# Nanobody design against a Lactobacillus bacteriocin immunity protein

The target is a bacteriocin immunity protein from Lactobacillus, or possibly one domain of it. The site spans helical surface and a connecting loop, mixing hydrophobic and charged side chains. Structures and binding effects here are computed, not measured, and may be mistaken.

Target sequence: MARKKKFPKGKSMIGVGALNELKPQNDNFVIKVRSLIDANPEVMANQTIMKFLELALFRANEGEPVNEVAKTLDDELSGYLVKNGFKAPKGVQGLQRELKQYTEVL

Starting nanobody: QVQLQESGGGLVQAGGSLRLSCAASGYTGGIEIMGWYRQAPGKEREFVAAIFVTGLIFYADSVKGRFTISRDNAKNTVYLQMNSLKPEDTAVYYCAALDYDDDIENYWGQGTQVTVSS

A model of the two together, with the target as the first chain:
């Protein structure tokens, strides 16, 4: 009986299905970010960028909504770019393009 | 070829205001970020403010509350309203733009002098 057409108690179409959809998105995000780190030594060598990435991985692994985690990470990377003369380690620009697919919920 | 043209610099007394403009031309793709950097004699170029095509804005801590950046996306023009100017704001102000293409360098204007006298 969940806010729409009446349903039996405990069989909400929002419940279990929504949680399952969020977990695959978080796992996919974590894999994508780890792959970027592994493929780009200049990212791995940058302490500031790595701090942003490690926090994003932690939040995703804790189950935070991936759209919020990705938005925060994108903002942090953009801040790095503007504070560092519009320059960032190779791979960061590609990551920001990939993050756009996660910034929309569901 | 992208070209950036600054205007609005000059001499102003401390506490005064100036408005800088920067128009972009010659671009063939989207310009995602436009902004301002400054360089005082004997110092490294430092970030002042930037605005994204989406409206996201960043300021250097030293100018927050005094400077306001804005953008007219239809004209690809960025503005910097500088209020409560201090002698420490004296510098050449450079307009900058960034395209997110991997092979394209960011673009810089020729610079405009801002001098704040006491």
């Amino acid at each position: 009986m969940a806010r729409k057409k009446k349903f039996p108690k405990g069989k909400s179409m929002i419940g279990v299905g929504a949680l399952n959809e969020l977990k695959p998105q978080n796992d996919n995000f974590v894999i994508k970010v780890r792959s970027l780190i592994d493929a780009n030594p200049e990212v791995m060598a940058n302490q500031t960028i790595m701090k942003f990435l490690e926090l994003a991985l932690f939040r995703a692994n804790e189950g935070e909504p991936v759209n919020e985690v990705a938005k925060t990470l994108d903002d942090e990377l953009s801040g790095y770019l503007v504070k560092n003369g519009f320059k960032a380690p190779k791979g960061v620009q590609g990551l920001q393009r990939e993050l756009k697919q996660y910034t929309e919920v569901l | 070829q992208v070209q950036l043209q600054e205007s609005g610099g000059g001499l102003v007394q401390a506490g005064g205001s100036l408005r800088l403009s920067c128009a972009a031309s010659g671009y063939t793709g989207g310009i995602e970020i436009m902004g301002w950097y400054r360089q005082a004699p004997g110092k490294e170029r430092e970030f002042v403010a930037a605005i994204f095509v989406t409206g996201l804005i960043f300021y250097a801590d030293s100018v927050k509350g005094r400077f306001t950046i804005s953008r007219d996306n239809a004209k690809n023009t960025v503005y910097l309203q500088m209020n409560s100017l201090k002698p420490e704001d004296t510098a050449v102000y450079y307009c900058a733009a960034l395209d997110y293409d991997d092979d394209i360098e960011n673009y810089w204007g020729q610079g405009t002098q801002v001098t704040v006298s006491s």

Numbering is sequential along each chain and follows no antibody scheme. Initially, the binder's Phe47, Ala50, Phe52 and Phe58 surround target Val82, while its Ile33, Tyr37, Ala96, Leu98 and Asn106 meet target Phe86. CDR3 also reaches target Gln93 and Arg97.

Each round makes substitutions in the incumbent, the best binder so far, and is compared with it.

## Round 1

The pair p.Gly35Lys/p.Phe58Arg gives a predicted loss. Binder Gly35 grazes target Phe86, and Phe58 covers target Ser78, Gly79 and Val82. The variant cannot be placed reliably, perhaps because long, charged side chains suit neither of these largely nonpolar contacts.

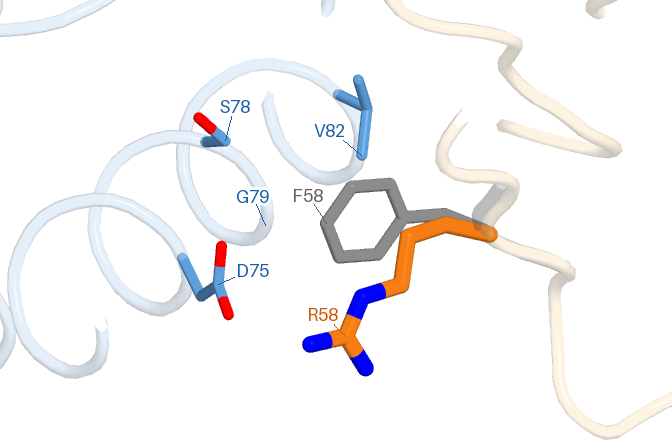
Substitution p.Phe58Arg overlaid on the incumbent's pose near target Ser78, Gly79 and Val82, with the old side chain gray, the new orange and target residues blue. Each close-up shows one of several predicted models, with close polar atoms joined by dashes; the text counts only contacts that most of the models share.

## Round 2

With p.Phe58Leu/p.Ala97Phe, predicted binding is reduced, and no dependable pose emerges. Leucine may cover the target helix less fully than a flat ring, while phenylalanine may crowd a position where alanine only brushes target Phe86.

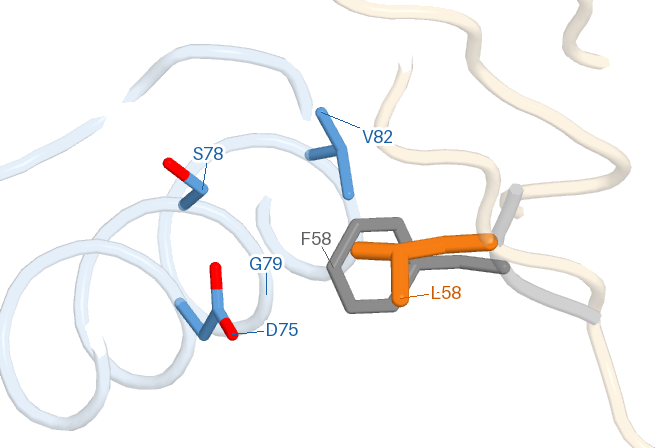
Substitution p.Phe58Leu beside target Ser78, Gly79 and Val82.

## Round 3

The variant p.Ile33Glu/p.Leu98Ala ranks lower. Both original side chains rest against target Phe86. The new pose is uncertain, but adding charge and removing hydrophobic bulk plausibly weakens the pocket around that ring.

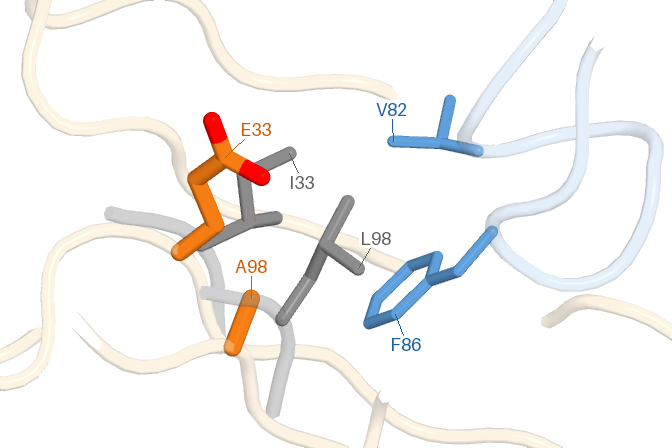
Substitutions p.Ile33Glu/p.Leu98Ala overlaid on the incumbent's pose near target Val82 and Phe86.

## Round 4

Together, p.Phe58Trp/p.Leu98Trp are predicted to be harmful, and leave the binding mode unresolved. Tryptophan keeps both positions hydrophobic, so shape may be the problem against target Val82, Phe86 or both.

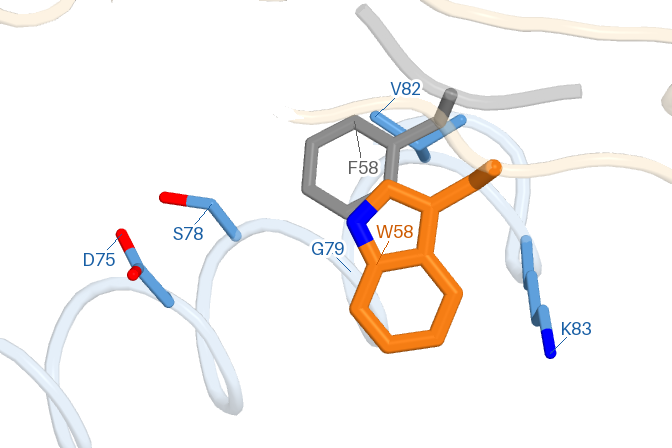
Substitution p.Phe58Trp beside target Ser78, Gly79, Val82 and Lys83.

## Round 5

The combination p.Ala50Tyr/p.Leu98Asp/p.Asn106Tyr is expected to reduce affinity. Binder Ala50 touches target Val82, Leu98 and Asn106 touch target Phe86, and Asn106 hydrogen-bonds to the target's Gly85 backbone. With no trustworthy pose, crowding and a buried charge are both possible causes.

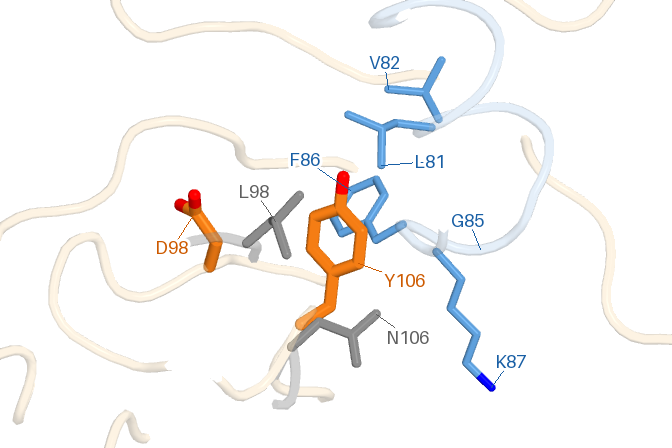
Substitutions p.Leu98Asp/p.Asn106Tyr overlaid on the incumbent's pose near target Gly85 and Phe86.

## Round 6

For p.Glu32Ala/p.Phe58Leu/p.Asn106Asp, the result is a predicted loss, with no settled pose. Binder Glu32 has no lasting contact to lose. Suspicion falls instead on removing the Phe58 ring or the Asn106 amide, which donates a hydrogen bond to target Gly85.

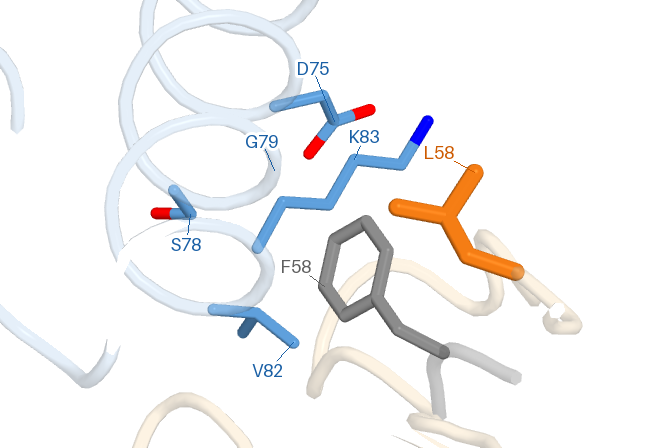
Substitution p.Phe58Leu beside target Asp75, Ser78, Gly79 and Val82.

## Round 7

The variant p.Phe58Met/p.Asp102Trp ranks lower and is not docked convincingly. It trades a rigid ring over target Val82 for a flexible chain, and removes the acid that pairs with target Arg97. Either could be responsible.

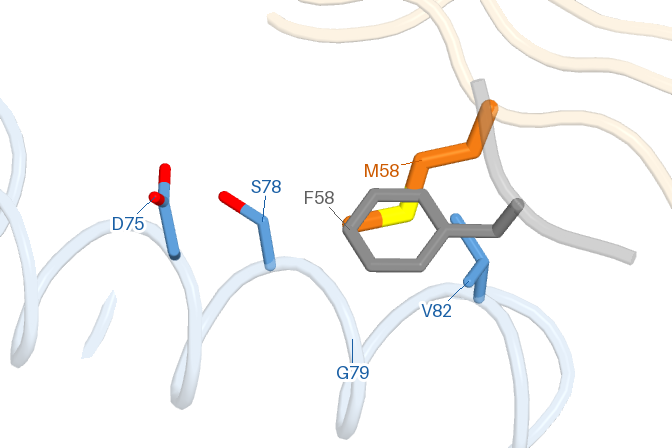
Substitution p.Phe58Met beside target Ser78, Gly79 and Val82.

## Round 8

With p.Gly35Asn/p.Leu56Ile, predicted binding is reduced. The original residues make only glancing contact with target Phe86 and Asp75, respectively, and the new pose is unclear. Contacts explain little, though position 35 may lack room for a side chain.

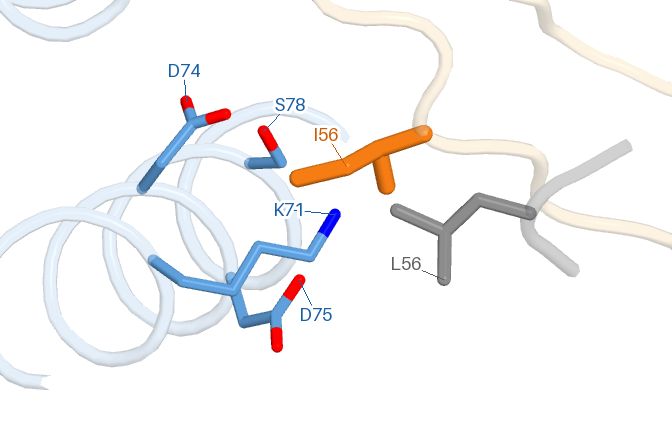
Substitution p.Leu56Ile beside target Lys71, Asp74, Asp75 and Ser78.

## Round 9

The set p.Ala50Met/p.Ala97Leu/p.Asn106Leu is predicted to be harmful, and yields no reliable complex. Enlarging the alanines may overfill the space around target Val82 and Phe86, and a leucine side chain cannot hydrogen-bond to target Gly85.

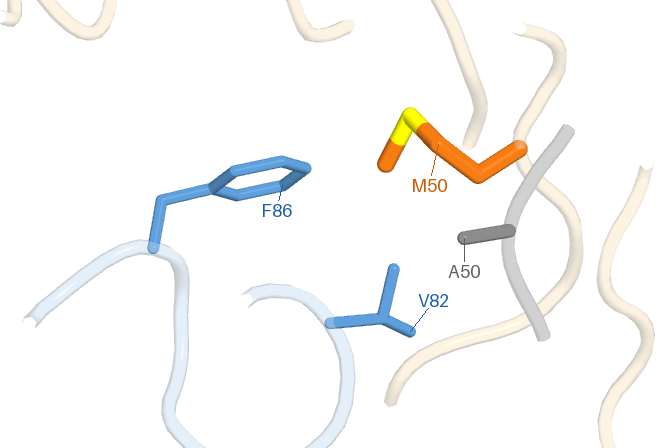
Substitution p.Ala50Met beside target Val82 and Phe86.

## Round 10

A predicted loss follows p.Gly35Asn/p.Ala97Ile. Both original residues lie at the edge of contact with target Phe86. The variant's placement is doubtful, and the extra bulk may disturb the binder's own packing beneath that ring.

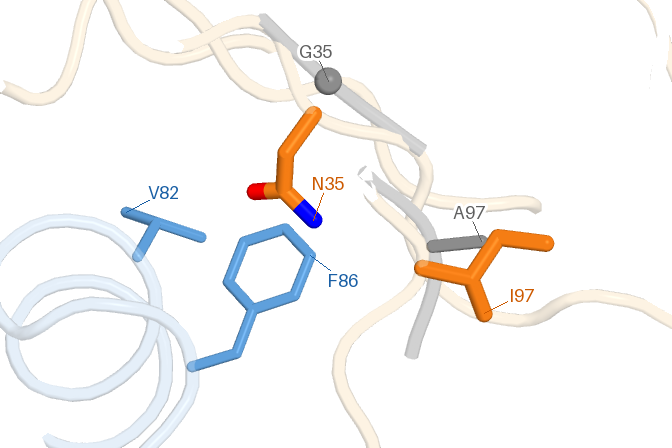
Substitutions p.Gly35Asn/p.Ala97Ile overlaid on the incumbent's pose near target Val82 and Phe86.

## Round 11

The pair p.Asp99Leu/p.Tyr100Asp gives a predicted gain and becomes the incumbent. Binder Leu99 forms a backbone hydrogen bond to target Gln93, which Asp99 only skims. Position 100 gives up tyrosine's packing on target Gln93 and its backbone bonds to target Gln93 and Arg97, leaving Asp100 in faint contact with Arg97. These contacts do not explain the gain, although an acid may suit this basic part of the target.

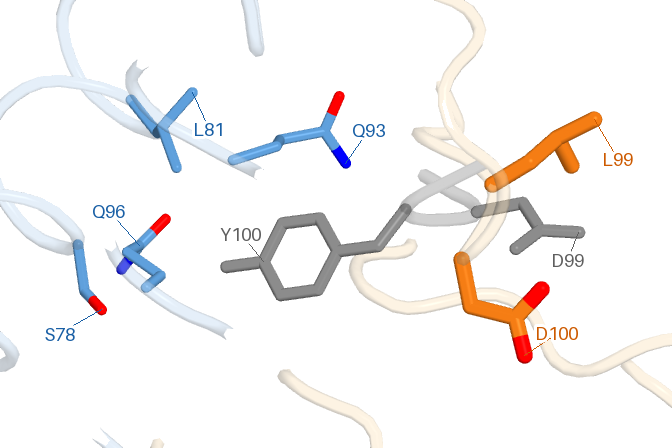
Substitutions p.Asp99Leu/p.Tyr100Asp near target Leu81, Gln93 and Gln96.

## Round 12

With p.Gly29Ser/p.Glu32Lys, predicted binding is improved, and both are kept. Binder position 29 has no stable contact before or after. Unlike the glutamate, Lys32 lies against target Gln93 and hydrogen-bonds to target Gln96, whose amide can accept a bond from an amine. Binder Asp100 also gains a salt bridge with target Arg97. Lys32 seems the likelier contributor, but is not tested alone.

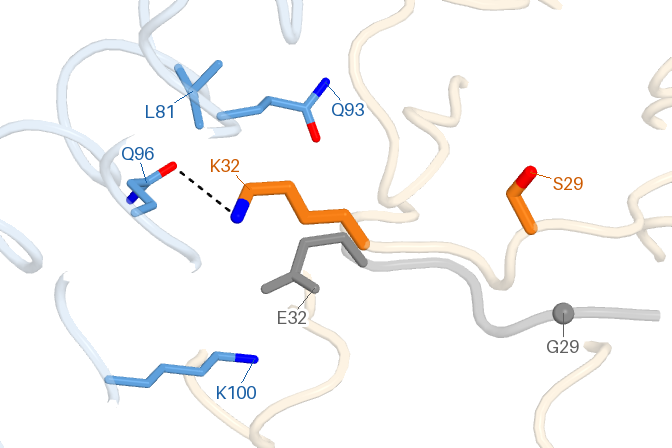
Substitutions p.Gly29Ser/p.Glu32Lys near target Gln93, Gln96 and Lys100.

## Round 13

The variant p.Thr54Asn/p.Ile104Gly ranks higher and takes over as the incumbent. Binder position 54 remains without a lasting contact. Ile104 leans on target Lys90, whereas Gly104 makes a main-chain hydrogen bond with target Ala88, perhaps because glycine lets the loop approach more closely. Elsewhere, binder Tyr37 gains a bond to the target's Lys83 backbone, and binder Asp103 loses its backbone bond to target Gln93.

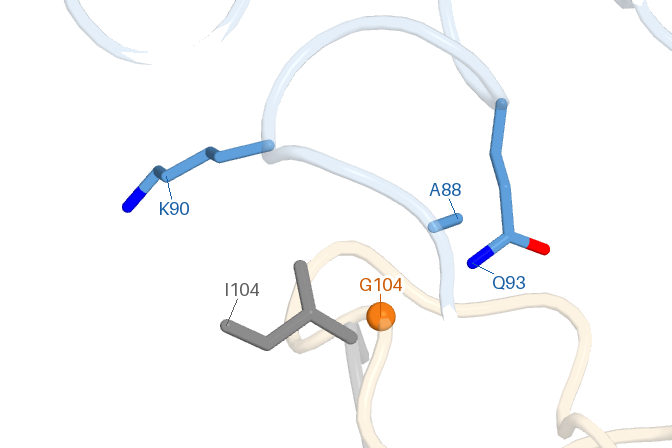
Substitution p.Ile104Gly near target Ala88, Lys90 and Gln93.

## Round 14

The pair p.Gly35Asp/p.Phe58Thr produces a large predicted loss, with no credible pose. It puts an acid where glycine grazes target Phe86 and removes the ring covering target Ser78, Gly79 and Val82. Both hydrophobic patches may suffer.

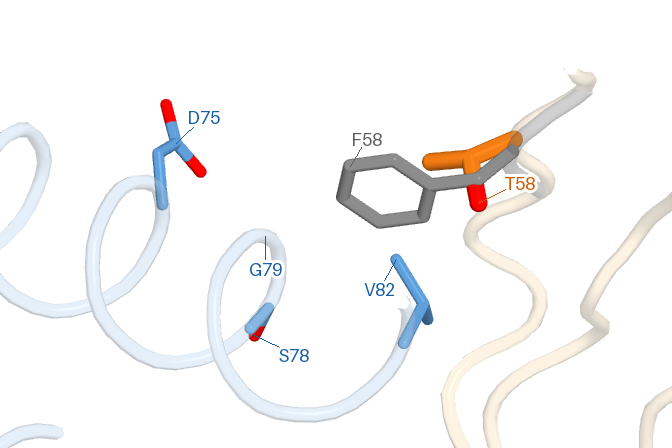
Substitution p.Phe58Thr overlaid on the incumbent's pose near target Ser78, Gly79 and Val82.

## Round 15

With p.Ile33Leu/p.Leu99Phe, predicted binding is essentially unchanged, so the incumbent stays. Binder position 33 still meets target Leu81 and Phe86, and position 99 keeps its backbone bond to target Gln93. Binder Phe52 and Leu98 gain packing against target Leu81, possibly offset by the loss of Gly104's bond to target Ala88.

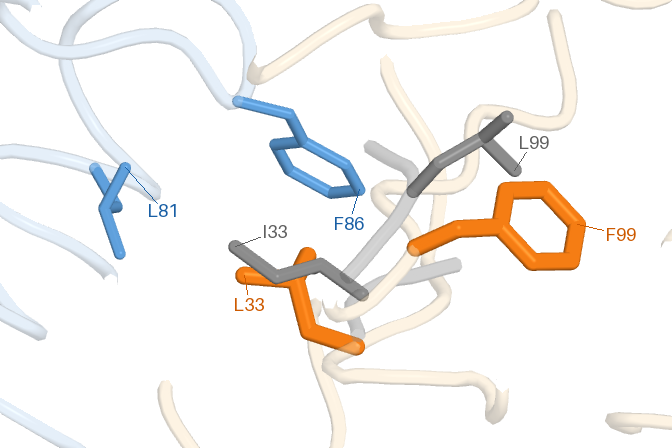
Substitutions p.Ile33Leu/p.Leu99Phe near target Leu81 and Phe86.

## Round 16

The combination p.Phe52Val/p.Glu105Thr/p.Asn106Asp is expected to enhance affinity and is carried forward. Binder Val52 only brushes target Ser78, where phenylalanine covers Ser78 and Val82. Thr105 gives up the salt bridge with target Lys87, and Asp106 keeps target Phe86 but loses target Gly85 and Lys87.

Elsewhere, binder Ile33, Phe47 and Leu56 gain packing on target Val82, Lys83 and Asp75, respectively. Binder Lys32 and Ile33 stop packing on target Gln93 and Leu81, and Tyr37 loses its bond to target Lys83. The substituted positions all lose contacts, so the benefit may come from the binder reseating. Asp106 also appears in round 6, suggesting that the loss there reflects its partners or the earlier background.

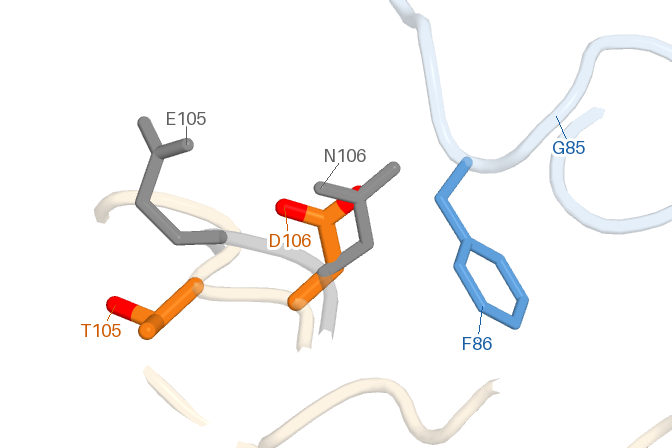
Substitutions p.Glu105Thr/p.Asn106Asp near target Gly85 and Phe86, with the previous binder overlaid on the new pose.

## Round 17

The pair p.Val53Asn/p.Ile57Leu is predicted to be harmless, ranking about level, and is not kept. Neither position holds a contact before or after. Binder Lys32 loses its hydrogen bond to target Gln96, with little apparent cost.

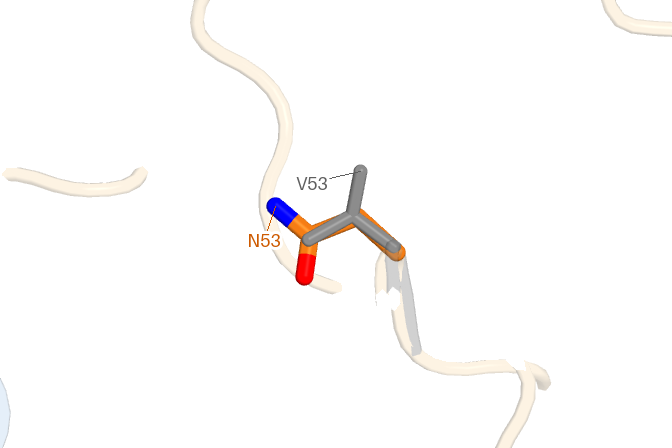
Substitution p.Val53Asn, with no target residue near enough to show.

## The resulting design

The best design comes from round 16 and retains the substitutions of rounds 11, 12 and 13. It ranks far higher than the start, and its interface is predicted with confidence.

Final nanobody: QVQLQESGGGLVQAGGSLRLSCAASGYTSGIKIMGWYRQAPGKEREFVAAIVVNGLIFYADSVKGRFTISRDNAKNTVYLQMNSLKPEDTAVYYCAALLDDDDGTDYWGQGTQVTVSS

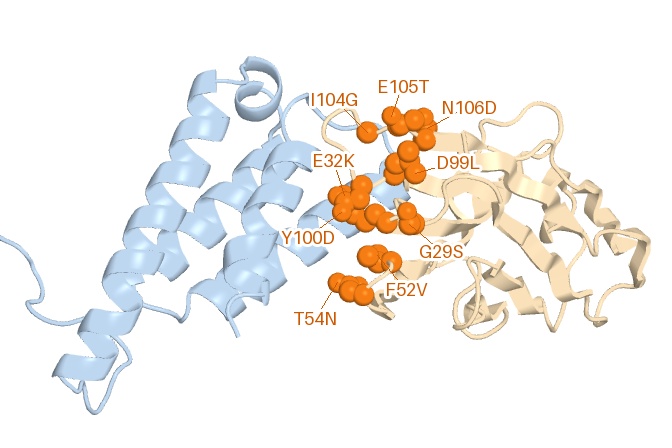
The final complex, with the target pale blue, the binder pale orange and side chains that differ from the start as orange spheres.

## What the predictions favor

The predictions favor a close hydrophobic fit around target Val82 and Phe86. Binder Phe47, Ala50 and Phe58 cover Val82, Ala96 and Leu98 meet Phe86, and an aliphatic side chain at binder position 33 sits between the two. Binder Tyr37 hydrogen-bonds to the target's Val82 backbone, while Leu56 and Asp106 add packing on target Asp75 and Phe86. Position 52 need not be aromatic.

The neighboring polar helix appears to suit acids at binder positions 100 and 102. Both pair with target Arg97, and Asp100 also pairs with target Lys100. Binder Lys32 supplies hydrogen bonds to target Gln93 and Gln96.

The changes to avoid appear to be replacing binder Phe58 or Leu98, enlarging binder Gly35, Ala50 or Ala97, and putting charge into the pocket around target Phe86. Every variant with such a change ranks lower, but each carries several substitutions, so no single position is shown to be essential.